# Shaping a nanobody loop against LsrG

How can one loop satisfy a surface that mixes exposed backbone, oily side chains and charges of both signs? That is the problem posed by this site on the autoinducer 2-degrading protein LsrG from Alphaproteobacteria, where strands lie beside helices. Covering nonpolar groups is generally rewarding, but any polar group that loses its water along the way needs a new partner.

Target sequence: MYAVCVTFHIRPDAFDKFLRRMHQQADDSLSKEEGCHRFDVCHDGGLSSAIFLYELYEDRRAFELHSESEHFLAFDAEVSGWTLKKEVSTFENVRPGGP

Starting binder, a nanobody (VHH) of 126 residues: QVQLVESGGGLVQAGGSLRLSCAASGRTDGINSMGWYRQAPGKQRELVAAITSSGRTNYGDFVKGRFTISRGNAKNTVYLQMNSLSVEDTAVYYCAASNWEFKNNGGLFGLLYKYWGQGTQVTVSS

All structures here are predicted, and every outcome comes from comparing computed interfaces, with nothing measured. Numbering runs sequentially along each chain and follows no antibody scheme.

The binder meets the target through CDR3, its third complementarity-determining loop, where every edit falls. At the start, the backbone of binder E101 and K103 hydrogen-bonds to that of the target strand carrying K86 and V88. Binder W100 reaches target V6 and F8, while binder L111 and L112 lie against the target's helical F63. Each variant is built on the best design so far, the baseline, and compared with it.

## 1. L111S

What does L111S do to target engagement?

Prediction: Probably stronger engagement.

The leucine rests against target F63 and E64, whereas serine sits against target S67 and hydrogen-bonds to it. Nearby, binder F109 gains contact with target Y2 and F63, and binder L112 with target F72. A small polar residue may both suit this helix and let its neighbours settle. L111S enters the baseline.

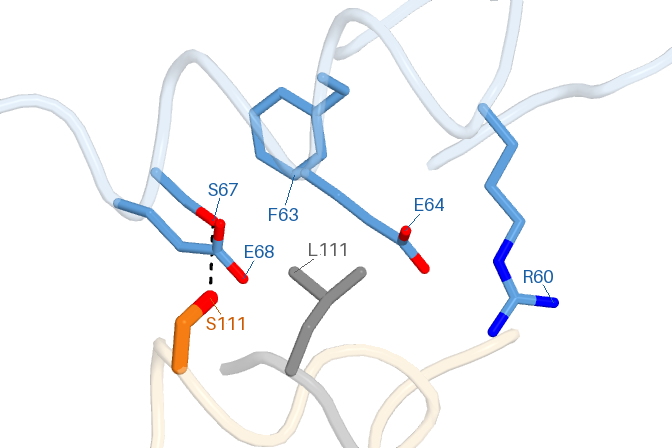
L111S near target F63, E64 and S67, with the old side chain in gray, the new one in orange and target residues in blue. These views use one predicted model apiece and draw its polar contacts as dashes; the discussion ignores those that don't recur across predictions.

## 2. L112F

What is your verdict on L112F: tighter, looser or the same binding?

Prediction: Much looser.

Leucine touches target F63 and F72. Phenylalanine keeps F63 but trades F72 for S67. Farther off, binder W100 loses target V6 and F8, and binder N99 loses target K86, which suggests that accommodating the ring displaces the loop. We keep L112.

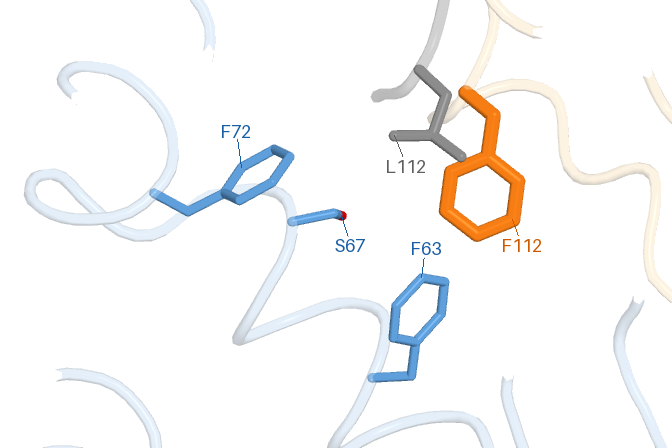
L112F with target F63, S67 and F72.

## 3. S111H

Would S111H hurt the binder's grip on the target?

Prediction: Yes, it should weaken binding greatly.

Histidine gives up the hydrogen bond to target S67 and leans on target E64. Binder K103 gains a salt bridge to target E87, but binder W100 and F102 lose strand contacts. Like the original leucine, histidine may be too bulky to sit where serine does. S111 stays.

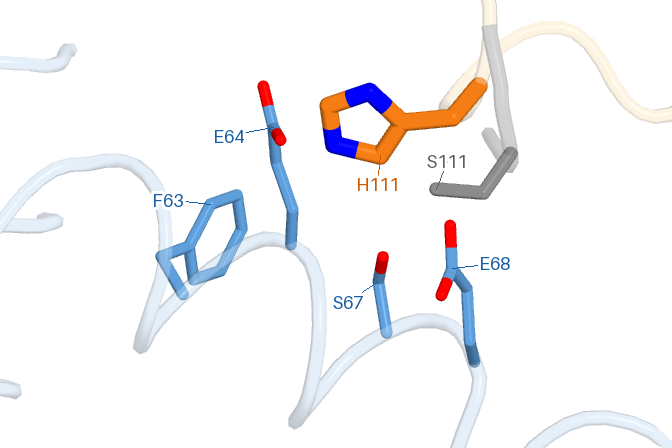
S111H beside target F63, E64, S67 and E68.

## 4. N99D

Where does the N99D variant stand relative to the baseline?

Prediction: Ahead of it.

Asparagine already lies against target K86. Aspartate, almost the same shape but negatively charged, preserves that contact and adds a salt bridge to the lysine. The likely benefit is a complementary charge that demands no extra room. N99D is carried forward.

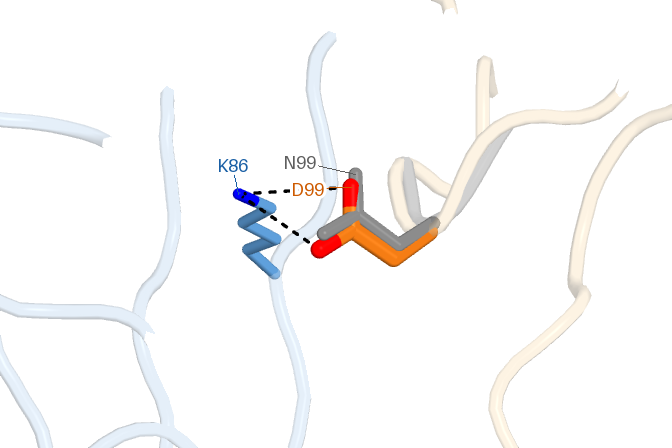
N99D next to target K86.

## 5. E101R and K114L

Is binding lower or higher after E101R together with K114L?

Prediction: Far lower.

In the baseline, binder E101 pairs its backbone with target K86 and V88, while binder K114 holds a positive charge close to target K86. Removing that like charge sounds helpful, but arginine introduces another near the same strand. The variant cannot be placed reliably on the target, so its contacts are unknown and neither edit can be blamed alone. Both are dropped.

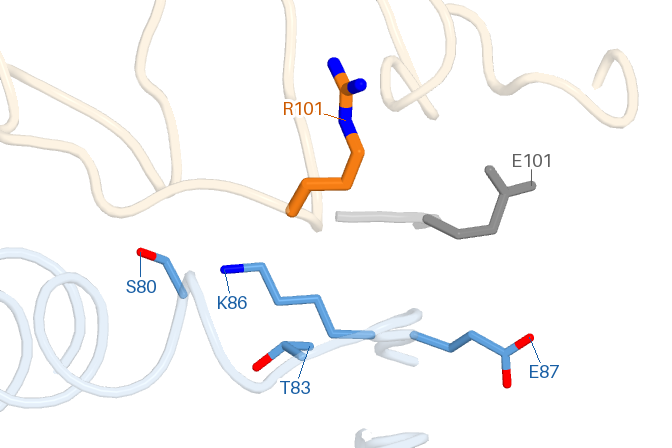
E101R near target K86 and E87, with the variant laid onto the earlier design's pose.

## 6. D99P

Does D99P favour binding or disfavour it?

Prediction: It disfavours binding.

Proline still touches target K86 but cannot form the salt bridge. Asparagine and proline both make contact here and both trail aspartate, which points to charge as the useful feature. D99 remains.

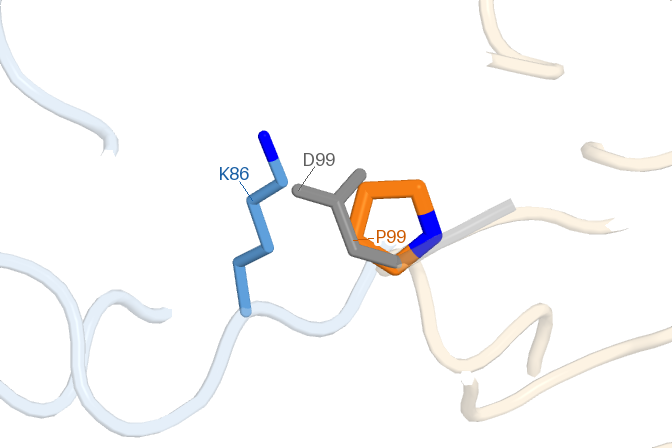
D99P alongside target K86.

## 7. L112Y

What consequence does L112Y have for target engagement?

Prediction: Probably weaker engagement.

In the current baseline, the leucine lies against target S67 and F72. Tyrosine instead meets target F63 and hydrogen-bonds to target Y2. Meanwhile, binder D99 loses its salt bridge and binder W100 loses target V6. The new bond apparently fails to repay these losses, and we retain leucine.

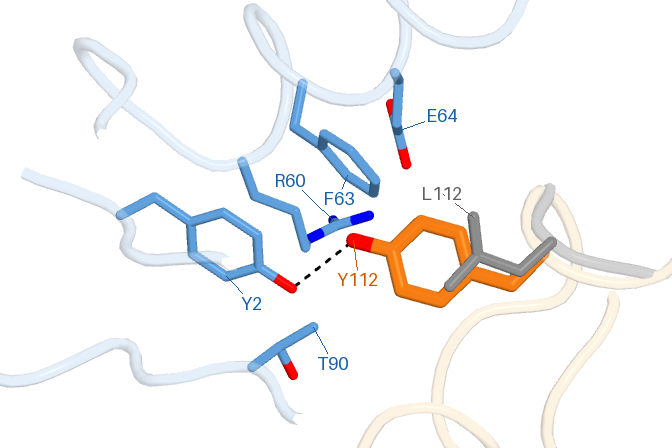
L112Y near target Y2 and F63, with the old binder laid onto the new pose.

## 8. D99W and E101R

Is binding tighter, looser or the same with D99W and E101R?

Prediction: Much looser.

These edits remove two acidic side chains near target K86, including its salt-bridge partner, and supply a large ring and a positive charge. No dependable pose emerges. Repulsion and crowding are plausible causes, but although E101R appears in another poor variant, it is never tested alone. The baseline stands.

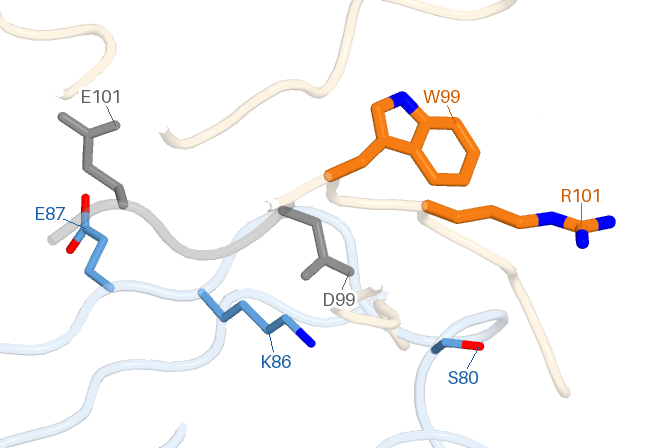
D99W and E101R near target S80, K86 and E87, with the variant laid onto the earlier design's pose.

## 9. L112I

Would L112I loosen the binder's hold?

Prediction: Yes, by a large margin.

Where leucine contacts target S67 and F72, isoleucine only grazes S67. Again binder D99 loses target K86, and binder W100 loses target V6. The two side chains have the same atoms, but isoleucine branches closer to the backbone. Taken with the aromatic variants, this suggests that the position needs leucine's particular shape, so L112 stays.

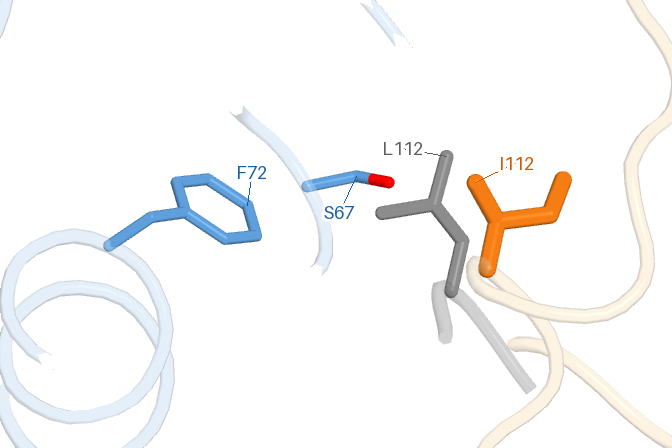
L112I with target S67 and F72.

## 10. D99R and N104F

Where does a variant with D99R and N104F rank against the baseline?

Prediction: Far behind.

Arginine puts a positive charge where aspartate pairs with target K86. Phenylalanine replaces an asparagine that touches target S89 and hydrogen-bonds to the backbone of target T90. Either change could be costly, but the modelled placement is too uncertain to show new contacts. Neither is kept.

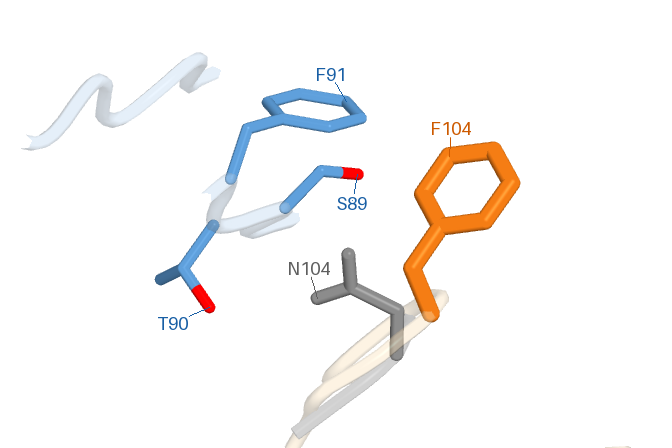
N104F beside target S89, T90 and F91.

## 11. E101M and F102Y

Does binding fall or rise after E101M and F102Y?

Prediction: It falls sharply.

In the baseline, binder E101 lies against target E87 and binder F102 against target V88. Methionine removes a charge, though it could in principle keep the backbone bonds, and tyrosine adds a hydroxyl at a nonpolar contact. Without a trustworthy pose, contacts cannot explain the loss or divide it between the edits. We discard both.

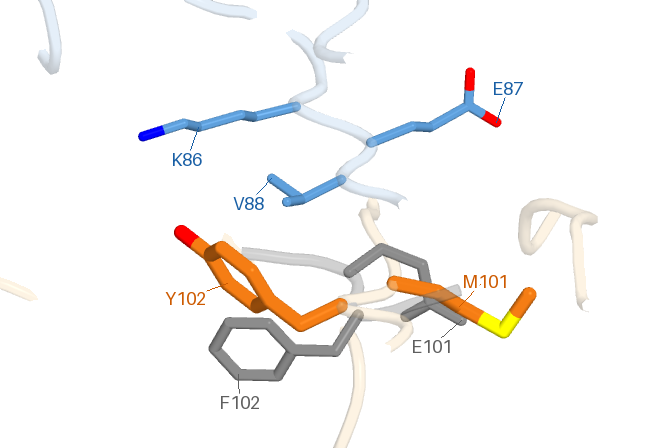
E101M and F102Y along target K86, E87 and V88.

## 12. F109Y

Does F109Y work for binding or against it?

Prediction: Neither, it seems.

Phenylalanine nestles among target Y2, R60, F63 and E64. Tyrosine moves to target V88 and T90, hydrogen-bonding to both the backbone and side chain of T90. One set of interactions appears to replace another of similar worth, so extra hydrogen bonds need not mean progress. The baseline is unchanged.

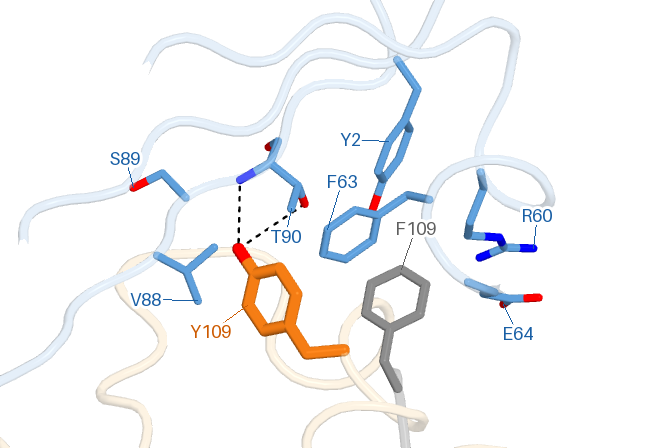
F109Y among target Y2, R60, F63, E64, V88 and T90.

## 13. F109P

How should engagement respond to F109P?

Prediction: Probably much stronger engagement.

Proline touches target F63 and T90, giving up the ring's contacts with target Y2, R60 and E64. Binder E101, F102 and K103 also lose some packing along the strand. The contacts do not explain the gain; one possibility is that proline's restricted backbone favours a useful loop shape. F109P joins the baseline.

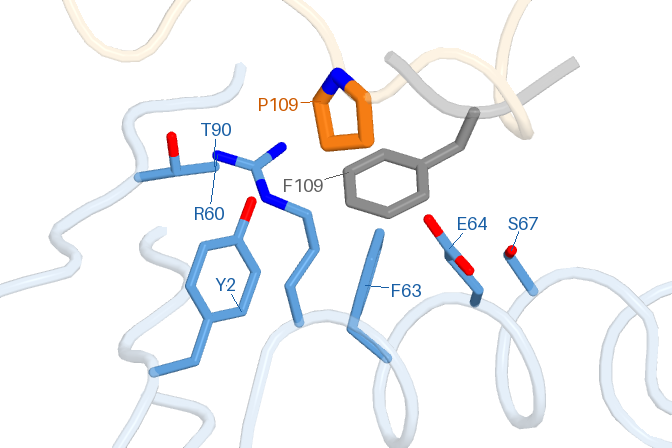
F109P with target Y2, R60, F63, E64 and T90.

## 14. G107E

What is your call on G107E: tighter, looser or unchanged?

Prediction: Looser.

Glycine only brushes target T90. Glutamate forms a salt bridge with target R60, and binder E101 and F102 gain strand contacts, yet the design falls behind. The cost may lie in the loop itself, since glycine permits backbone angles that other residues find difficult. We keep G107.

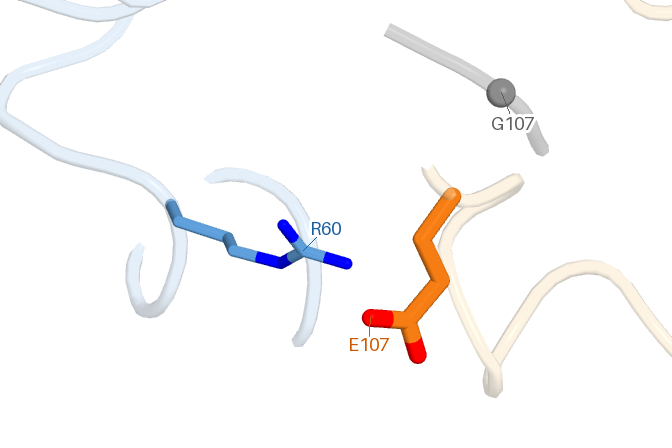
G107E near target R60.

## 15. N104L

Would N104L harm the binder's grip?

Prediction: Yes, binding should weaken.

Leucine preserves contact with target S89 and adds target F91, but the hydrogen bond to the backbone of target T90 disappears. An amide that can satisfy the strand's backbone seems more valuable here than added nonpolar contact. N104 remains.

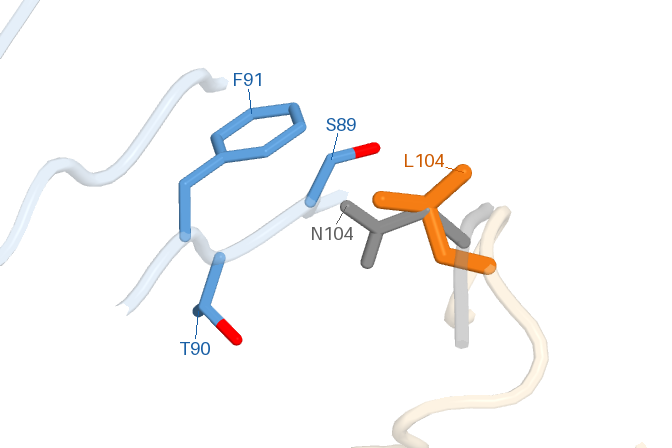
N104L against target S89, T90 and F91.

## 16. G107N

Where would you place G107N relative to the baseline?

Prediction: Behind it.

Asparagine adds only glancing contacts with target Y2 and R60 to the faint one with T90. Binder E101, F102 and K103 regain strand packing, so contacts again offer little explanation. With both a charged and a neutral replacement trailing, glycine's small size or flexibility looks useful, and it stays.

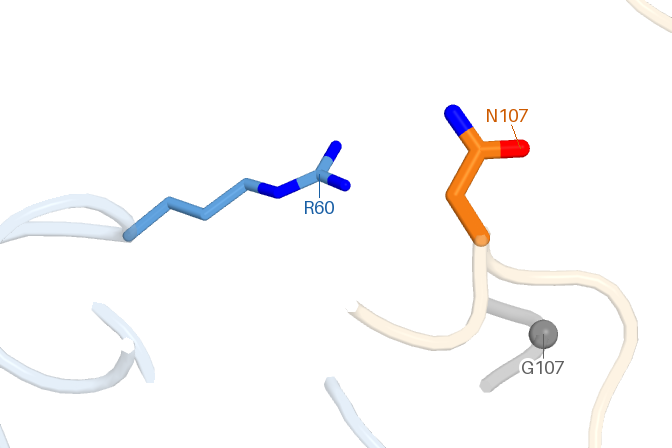
G107N beside target R60.

## 17. G106I and P109F

Is binding lower or higher with G106I and P109F together?

Prediction: Higher.

The restored phenylalanine keeps proline's contacts with target F63 and T90 and adds target Y2, R60 and E64. Binder E101, F102 and K103 recover strand packing. At binder position 106, glycine skims target T90, while isoleucine has no consistent target contact.

This comparison cannot separate the edits. However, the variant differs from the earlier baseline of variant 4 only by G106I, so isoleucine appears to help when F109 is present, perhaps by shaping the loop. Both edits are kept.

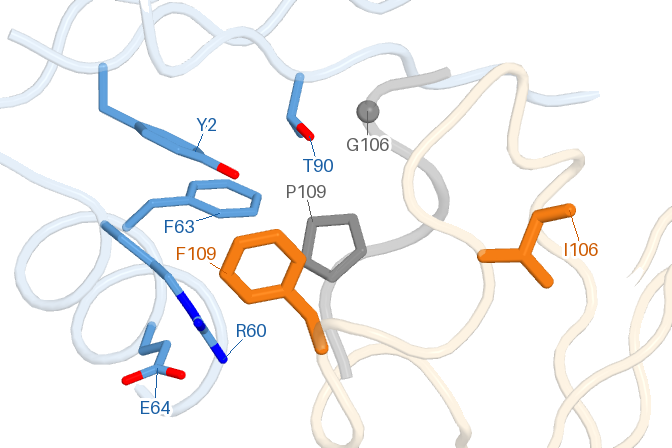
G106I and P109F with target Y2, R60, F63, E64 and T90.

## What does this target want from a binder?

The best design overall is variant 17, which carries N99D, G106I and L111S relative to the start. Its predicted binding is far better than the starting design's, and its interface is modelled with confidence.

Final sequence: QVQLVESGGGLVQAGGSLRLSCAASGRTDGINSMGWYRQAPGKQRELVAAITSSGRTNYGDFVKGRFTISRGNAKNTVYLQMNSLSVEDTAVYYCAASDWEFKNNIGLFGSLYKYWGQGTQVTVSS

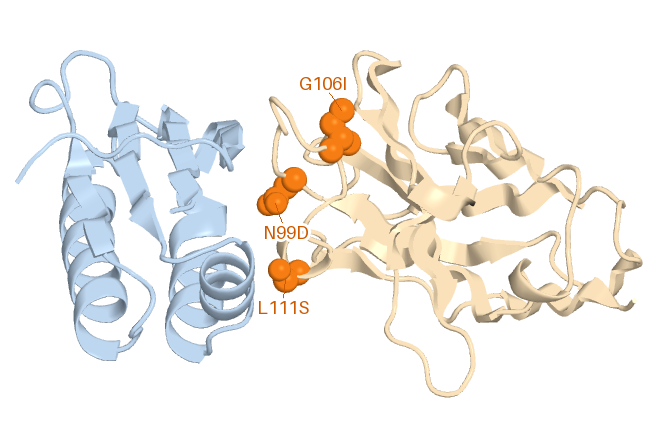
The final complex, with the target in pale blue, the binder in pale orange and the side chains changed by N99D, G106I and L111S as orange spheres.

Along the strand, the predictions favour backbone pairing through binder E101 and K103, flanked by an acid at position 99 for target K86 and an amide at 104 for the backbone of target T90. In the final model, binder E101 also forms a salt bridge with target K85, and binder N105 hydrogen-bonds to target T90. Binder W100 covers target V6 and F8, and binder F102 covers target V88, though neither aromatic is tested alone.

Toward the helices, the predictions favour a small hydrogen-bonding serine at binder position 111 and leucine at 112. Within the loop, they favour glycine at 107, and isoleucine at 106 paired with phenylalanine at 109. When 106 is glycine, proline does better at 109.

They disfavour bulk at 111, aromatic rings or early branching at 112, glutamate or asparagine at 107, and leucine at 104. Every variant that removes an acid from 99 or 101 also fares worse, although the evidence for 101 comes only from paired edits. Throughout, a new contact has to be weighed against what it costs the rest of the loop.